# Designing a minibinder against a YkoF domain protein

The target is the thiamin/hydroxymethyl pyrimidine-binding YkoF putative domain-containing protein from Candidatus Hakubella thermalkaliphila.

Target sequence: MMMAQVSLYPLAQEDLNPAIEEVWKTFKERGLQYRITPMSTCVWAEEDGRVFSALEEAFARARAHGSAVMVMTVTSGGKVKALLEYL

Starting binder sequence: SNQERLKRVLAEVQKALDAGDIERAAKLIVDDATAQFKMIGGDLSKEEQQAQLDAVVEALKAMQ

Structure prediction before any mutation:
Amino acid sequence: MMMAQVSLYPLAQEDLNPAIEEVWKTFKERGLQYRITPMSTCVWAEEDGRVFSALEEAFARARAHGSAVMVMTVTSGGKVKALLEYL
Amino acid sequence: SNQERLKRVLAEVQKALDAGDIERAAKLIVDDATAQFKMIGGDLSKEEQQAQLDAVVEALKAMQ
Repeated sequence: MMMAQVSLYPLAQEDLNPAIEEVWKTFKERGLQYRITPMSTCVWAEEDGRVFSALEEAFARARAHGSAVMVMTVTSGGKVKALLEYL
Repeated sequence: SNQERLKRVLAEVQKALDAGDIERAAKLIVDDATAQFKMIGGDLSKEEQQAQLDAVVEALKAMQ
């Protein structure tokens, strides 16, 4: 099991929502478990490849709206369950 | 709100980029992302934070 906390920083854009929404749409379309928090998005799956593949697509789709920085903090194993309790 | 927080952070990031201060722009981003991770009970070592900072510096340089 792997979890990623994903923070997207769209650069030089007046409306940030189009780029950020591509990330959520990607997770939804791929059937991943995710939770939108006031500050970021957490995504997790049993198979690590599902998370990494979704992040690659999400970043590509977000960049269609302009330059962006995506920061991902990934964790696995026993720590995932502890972090999910906070969600 | 998340959008208000992001707008404030990005305004400071843009000021730093306009001044040519790539390292400050990267630090603003990494500090914000680290704070978000800590809010959900996460933690990052100093080494992990430095690795993220170095990576964001390189990403911003590539956009120049």

All structures and binding effects described here are computed, not measured in a laboratory.

## Helix 1 and the edge of the interface

The first variant makes the edit K7R in the starting design, our initial parent. Binder K7, on helix 1, only grazes target L16. There is reason to expect that K7R makes binding neither stronger nor weaker. Arginine brushes target E14 and L16 and keeps the positive charge, which may be why little changes. The parent stays.

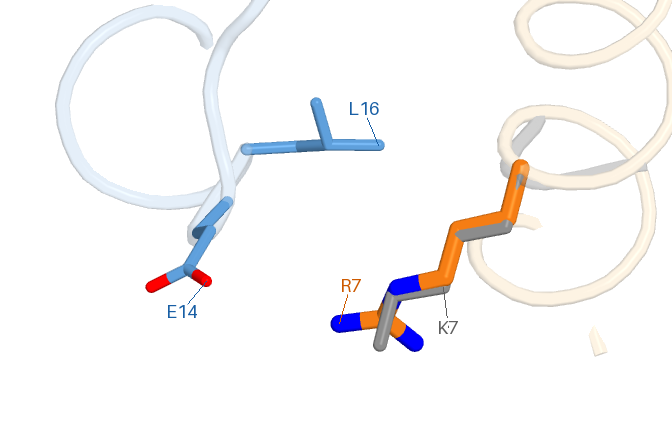
K7R beside target E14 and L16, with the old side chain gray, the new one orange and target residues blue. In every panel, a dashed line is a polar contact in that particular model; the text goes by what most predictions agree on, which may be fewer bonds.

## Helix 2 and the target's strands

Next come D32Y and A33I on helix 2, with L60R on helix 3. Binder D32 and the backbone of A33 hydrogen-bond to target Y9; A33 also rests on target V71, while L60 skims target L11 and V69. Carrying these edits, the binder is predicted to bind far less readily, and they are dropped. No reliable pose emerges. Crowding around target Y9 is plausible, but no single edit can be blamed.

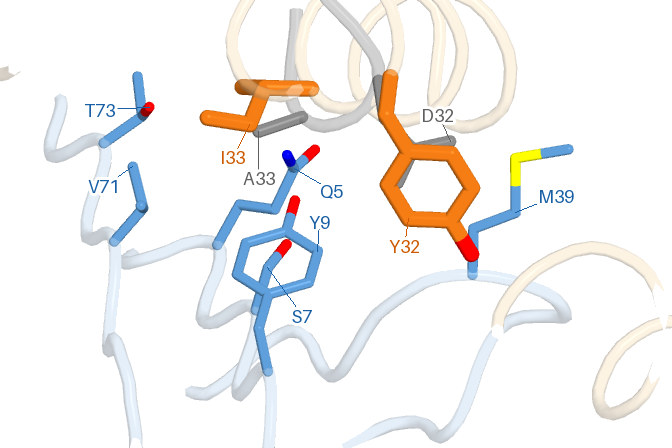
A33I and D32Y near target S7, Y9 and V71.

Q36G removes a helix 2 side chain that hydrogen-bonds to target S7, Y9 and the backbone of S40, and leans on target M39. According to the prediction, this variant binds far better than the parent, which it replaces. Glycine itself makes little contact, but binder A35, M39 and I40 now meet target M39, P38 and T37, respectively. Losing the glutamine may let the helix settle more snugly, outweighing the lost hydrogen bonds.

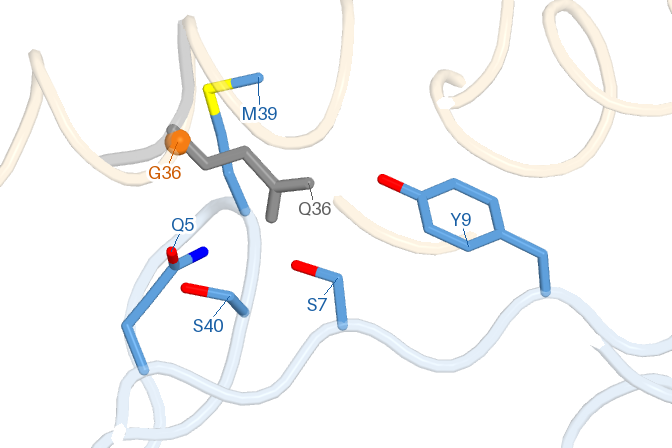
Q36G near target S7, Y9, M39 and S40.

F37K replaces the neighboring aromatic ring, which lies against target Q5 and T73. With F37K in place, the binder is predicted to underperform the parent by a wide margin, so F37 stays. Lysine hydrogen-bonds to target T73, but binder A35 and M39 lose their packing with target M39, and binder I40 leaves target T37. A flexible, charged chain seems a poor substitute for a broad ring.

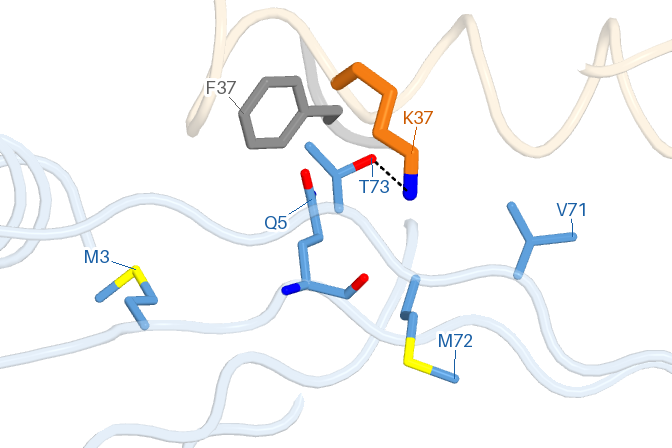
F37K near target M3, Q5 and T73.

F37W puts a larger ring at the same contact with target Q5 and T73. With F37W installed, the design is expected to be a superior binder, and it becomes the parent. Tryptophan keeps both partners, reaches target M3, T75 and L83, and makes a backbone hydrogen bond to target Q5. Its wider coverage probably outweighs the contacts that binder I40 loses.

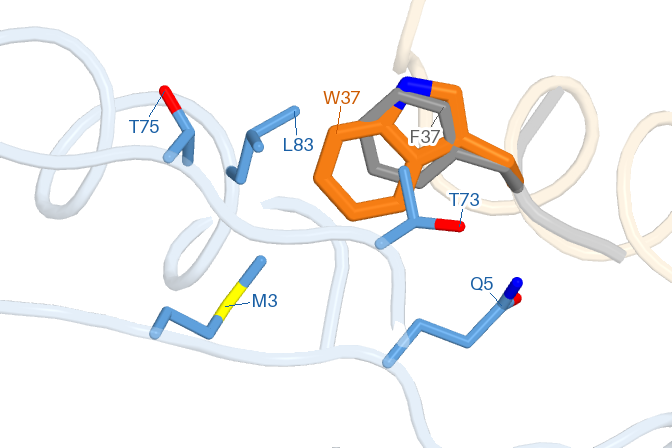
F37W among target M3, Q5, T73, T75 and L83.

I40L alters a helix 2 residue that touches target L87. Predicted binding worsens, and the edit is discarded. Leucine meets target Q5 and C42 instead, while binder A35 and L60 lose contact with target M39 and V69, respectively. The two side chains are the same size, so their branching probably matters.

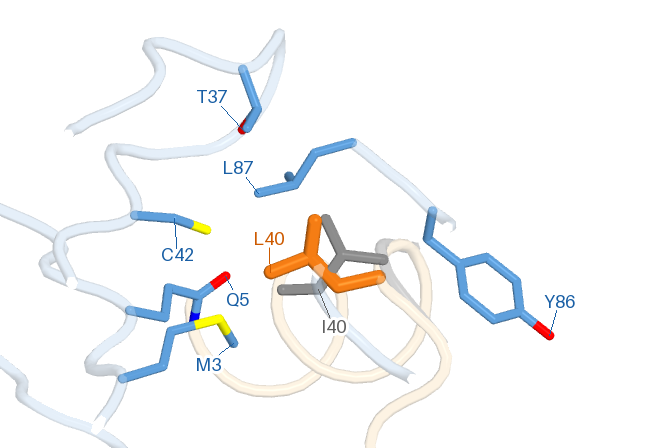
I40L near target Q5, C42 and L87.

## Helix 1 and the target's helices and loops

K7D reverses the charge where the binder lightly touches target L16. There is reason to expect weaker binding, so the parent is kept. Aspartate still grazes that leucine, and binder L60 loses target V69. Repulsion from nearby target E14 is a possible cause, consistent with arginine being tolerated.

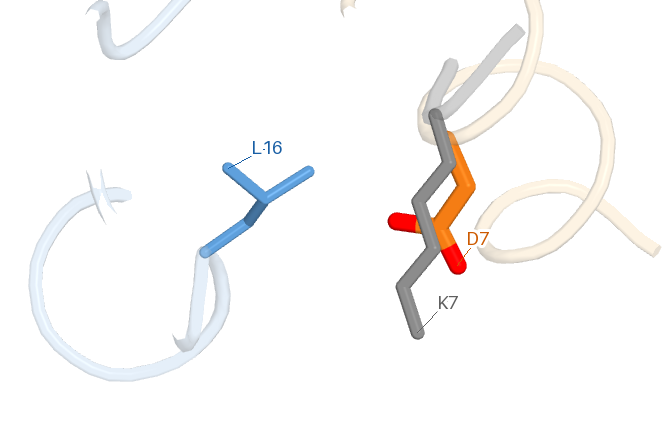
K7D beside target L16.

The next variant combines N2W and K7R on helix 1 with L53F on helix 3. Binder N2 touches target P38 and hydrogen-bonds to its backbone, K7 skims target L16, and L53 has no lasting target contact. So edited, the binder is predicted to bind more readily, and all three edits pass to the new parent. Binder W2 spreads across target I20, W24 and P38, whereas R7 makes only glancing contacts and F53 no steady ones. Covering this hydrophobic patch is the likeliest benefit, though the variant does not isolate it.

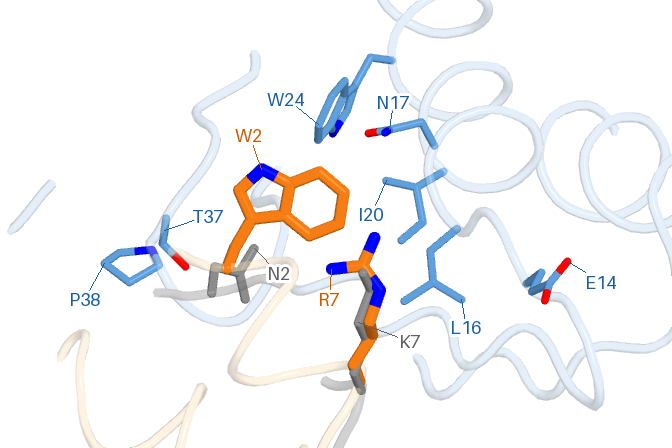
N2W and K7R near target E14, L16, I20, W24 and P38.

R5I replaces a helix 1 arginine that hydrogen-bonds to the backbone of target P38 and M39 and lies along the methionine. The prediction has this variant binding worse than the parent, so R5 stays. Isoleucine touches target P38, but its side chain cannot donate hydrogen bonds, which likely loosens the hold on this loop.

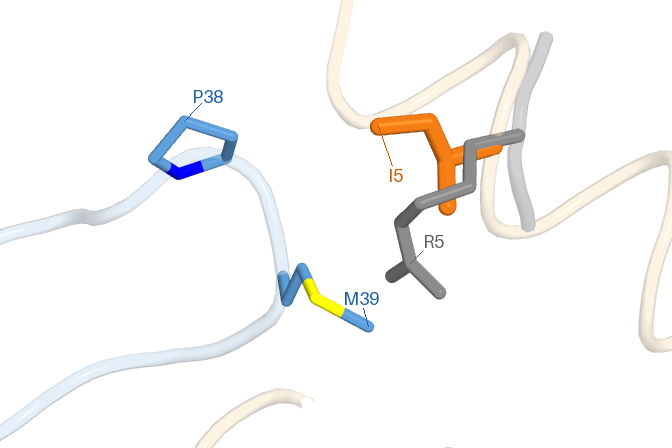
R5I beside target P38 and M39.

R7I removes the charge from the binder residue that brushes target E14 and L16. With R7I in place, the binder is expected to underperform the parent, and R7 is retained. Isoleucine grazes only target L16, and binder A35 and M39 lose contacts with the target's P38–M39 loop. Together with K7R and K7D, this suggests that a positive charge near target E14 helps.

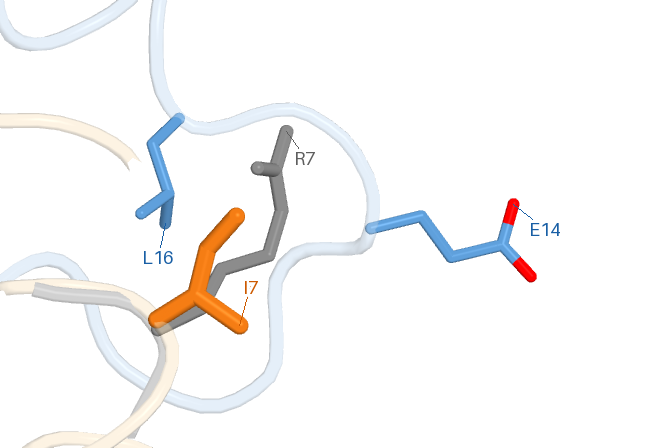
R7I beside target E14 and L16.

## Helices 2 and 3 across the sheet

W37T shrinks the binder side chain spanning target M3, Q5, T73, T75 and L83. The result is modelled as an inferior binder and is set aside. Threonine hydrogen-bonds to target Q5 but gives up the ring's packing. As with lysine, a polar bond apparently cannot replace aromatic surface.

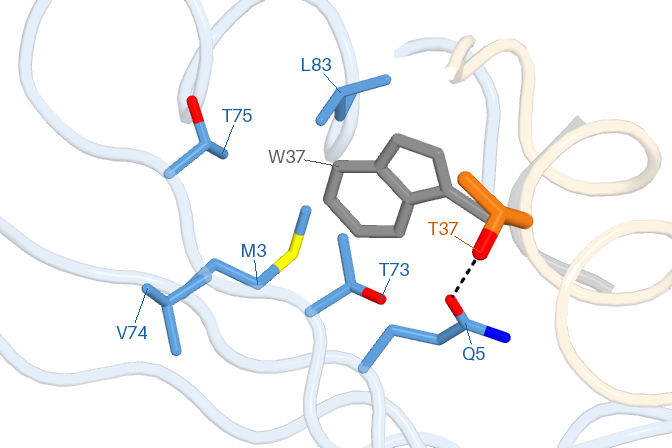
W37T among target M3, Q5, T73, T75 and L83.

I29V trims a helix 2 residue seated against target Y9 and V69. Computed binding holds about level, and the parent is unchanged. Valine keeps target Y9 and loses V69, suggesting that this particular contact contributes little.

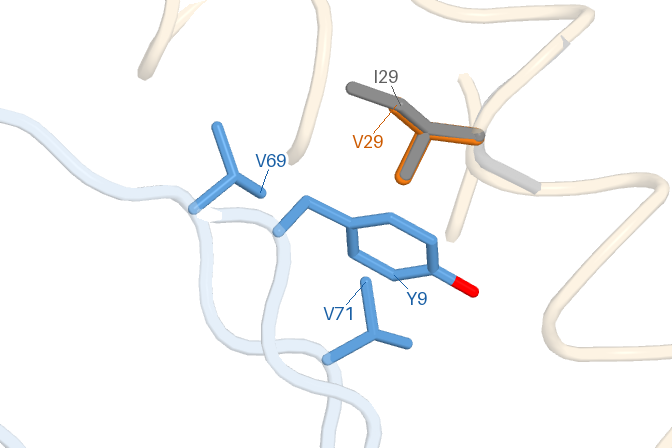
I29V near target Y9, V69 and V71.

Q52L replaces the helix 3 glutamine that hydrogen-bonds to target T73. There is reason to expect far weaker binding, so Q52 stays. Leucine rests on target V71, the hydrogen bond disappears, and binder V56 loses target V69. The threonine's hydroxyl probably needs a polar partner, which may also help position helix 3.

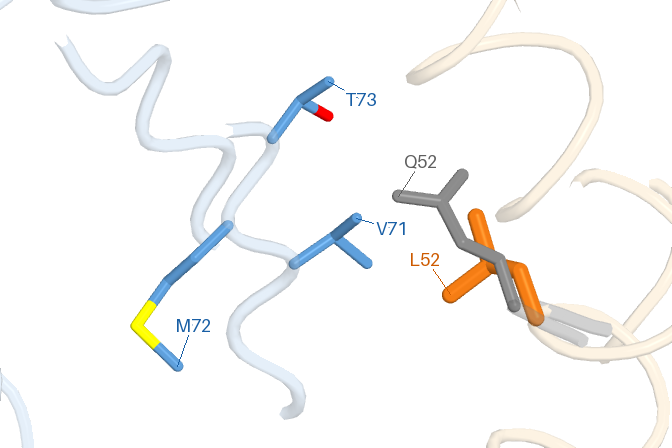
Q52L near target V71, M72 and T73.

## Around the target's P38 loop

W2M swaps the binder ring covering target I20, W24 and P38 for a flexible chain. The binder is now predicted to bind less readily, and W2 is kept. Methionine meets target W24, P38 and S40, leaving target I20 to binder L6. The patch seems to suit a broad ring better than a slender hydrophobic chain.

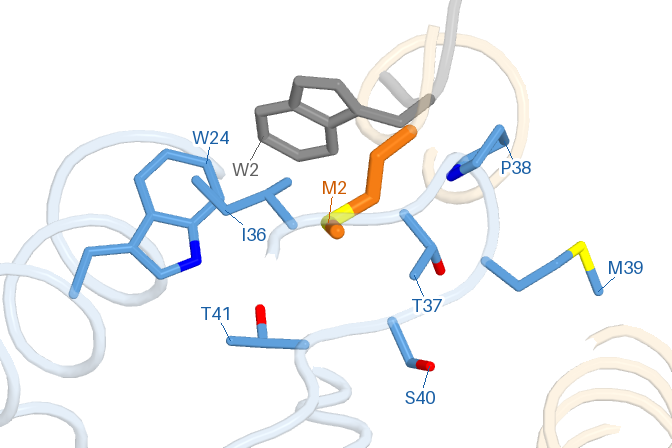
W2M near target W24, P38 and S40.

Q3R, R5K and I40P arrive together. Binder Q3 on helix 1 hydrogen-bonds to target N17, R5 to the backbone of target P38 and M39, and I40 touches target L87. According to the prediction, this variant binds far worse than the parent, and it is dropped. It cannot be placed reliably on the target, so contacts offer no explanation. Proline may disrupt helix 2, but the edits' effects cannot be separated.

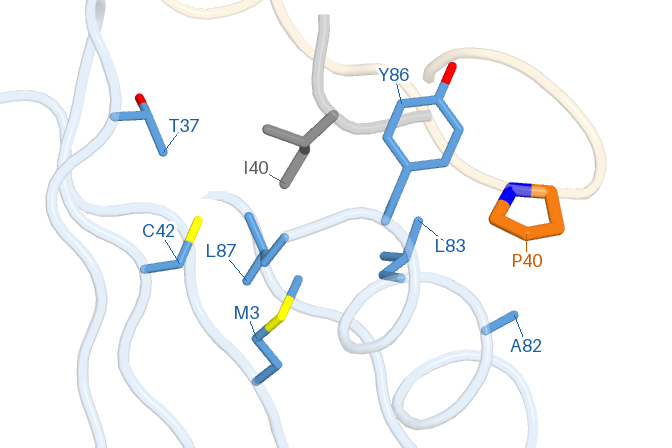
I40P, with the variant laid onto the parent's pose, near target T37, C42 and L87.

## Helix 1 against target Y9 and L16

R7Q, L10I and Q14F all lie on helix 1. Binder L10 nestles against target Y9, P10 and L16, while R7 skims target E14 and L16, and Q14 skims target A12. With these edits in place, the binder is predicted to fall far short of the parent, and none is kept. Binder I10 retains the leucine's partners, Q7 meets target L16 and F14 meets target L11. These contacts do not explain the loss, though the missing charge or altered branching might contribute.

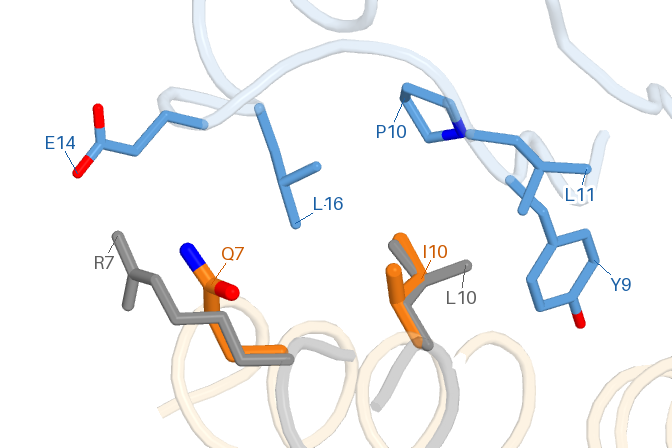
L10I and R7Q near target Y9, P10, E14 and L16.

L6A shortens a helix 1 leucine that presses against target Y9 and L16. With L6A installed, the design is expected to be a far inferior binder, so L6 stays. Alanine scarcely reaches target L16, and binder V56 loses target V69. New contacts from binder Q14 and L17 to target A12 and L11 apparently cannot make up for the missing hydrophobic bulk.

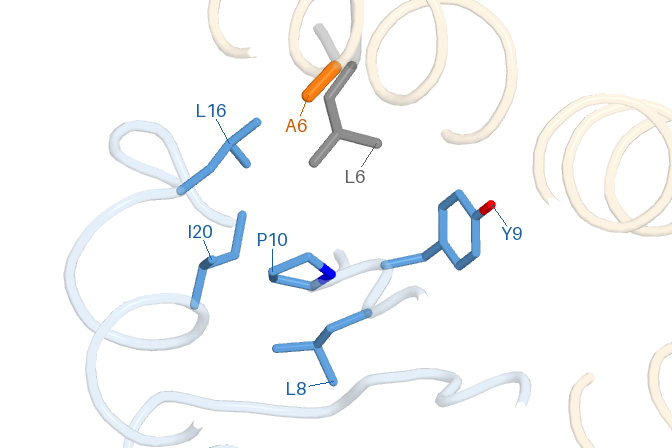
L6A near target Y9, L16 and I20.

L10A makes the same cut one turn along, where the binder meets target Y9, P10 and L16. Predicted binding worsens sharply, and the parent stands. Alanine loses target Y9 and only grazes P10 and L16. Although neighboring binder residues gain contacts, the edit likely leaves a gap in the hydrophobic interface.

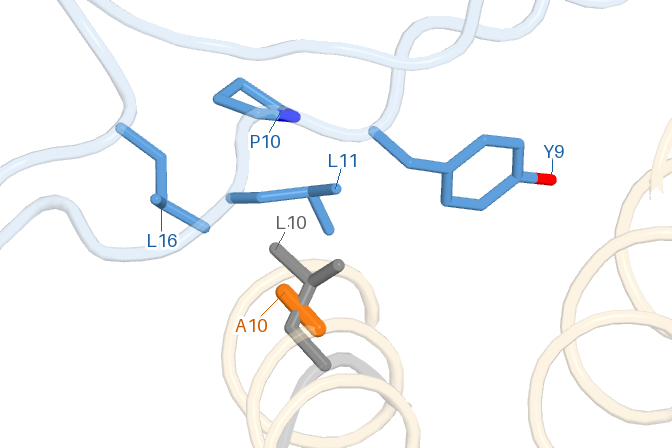
L10A near target Y9, P10 and L16.

## What the target wants from a binder

The best design carries N2W, K7R, Q36G, F37W and L53F. It is predicted to bind far better than the start, with a confidently modelled interface.

Final binder sequence: SWQERLRRVLAEVQKALDAGDIERAAKLIVDDATAGWKMIGGDLSKEEQQAQFDAVVEALKAMQ

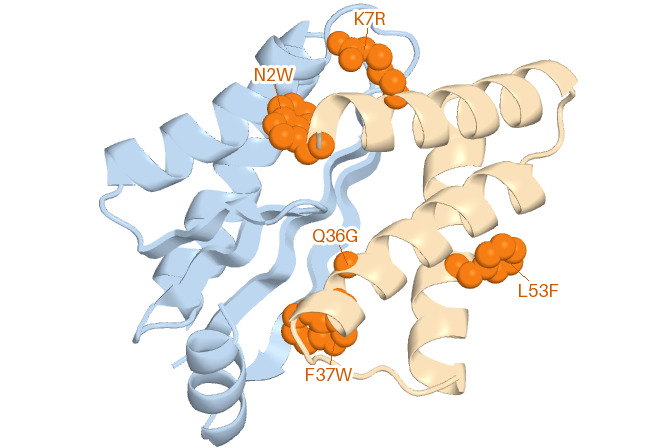
The whole final complex, with the target pale blue, the binder pale orange and side chains that differ from the start as orange spheres.

The predictions favor leucines at binder positions 6 and 10, against target Y9 and L16. They also favor tryptophan at position 2, over target I20, W24 and P38, and at position 37, across the strands to target L83. Glycine is preferred to glutamine at binder position 36 and isoleucine to leucine at 40, while 29 tolerates valine.

Among polar residues, the predictions favor binder R5 for the backbone of the target's P38–M39 loop, binder Q52 for target T73, and a positive charge at position 7 near target E14. They argue against making these polar positions hydrophobic, placing an acid at position 7, shrinking the leucine or tryptophan anchors, or trading the ring at position 37 for a polar side chain.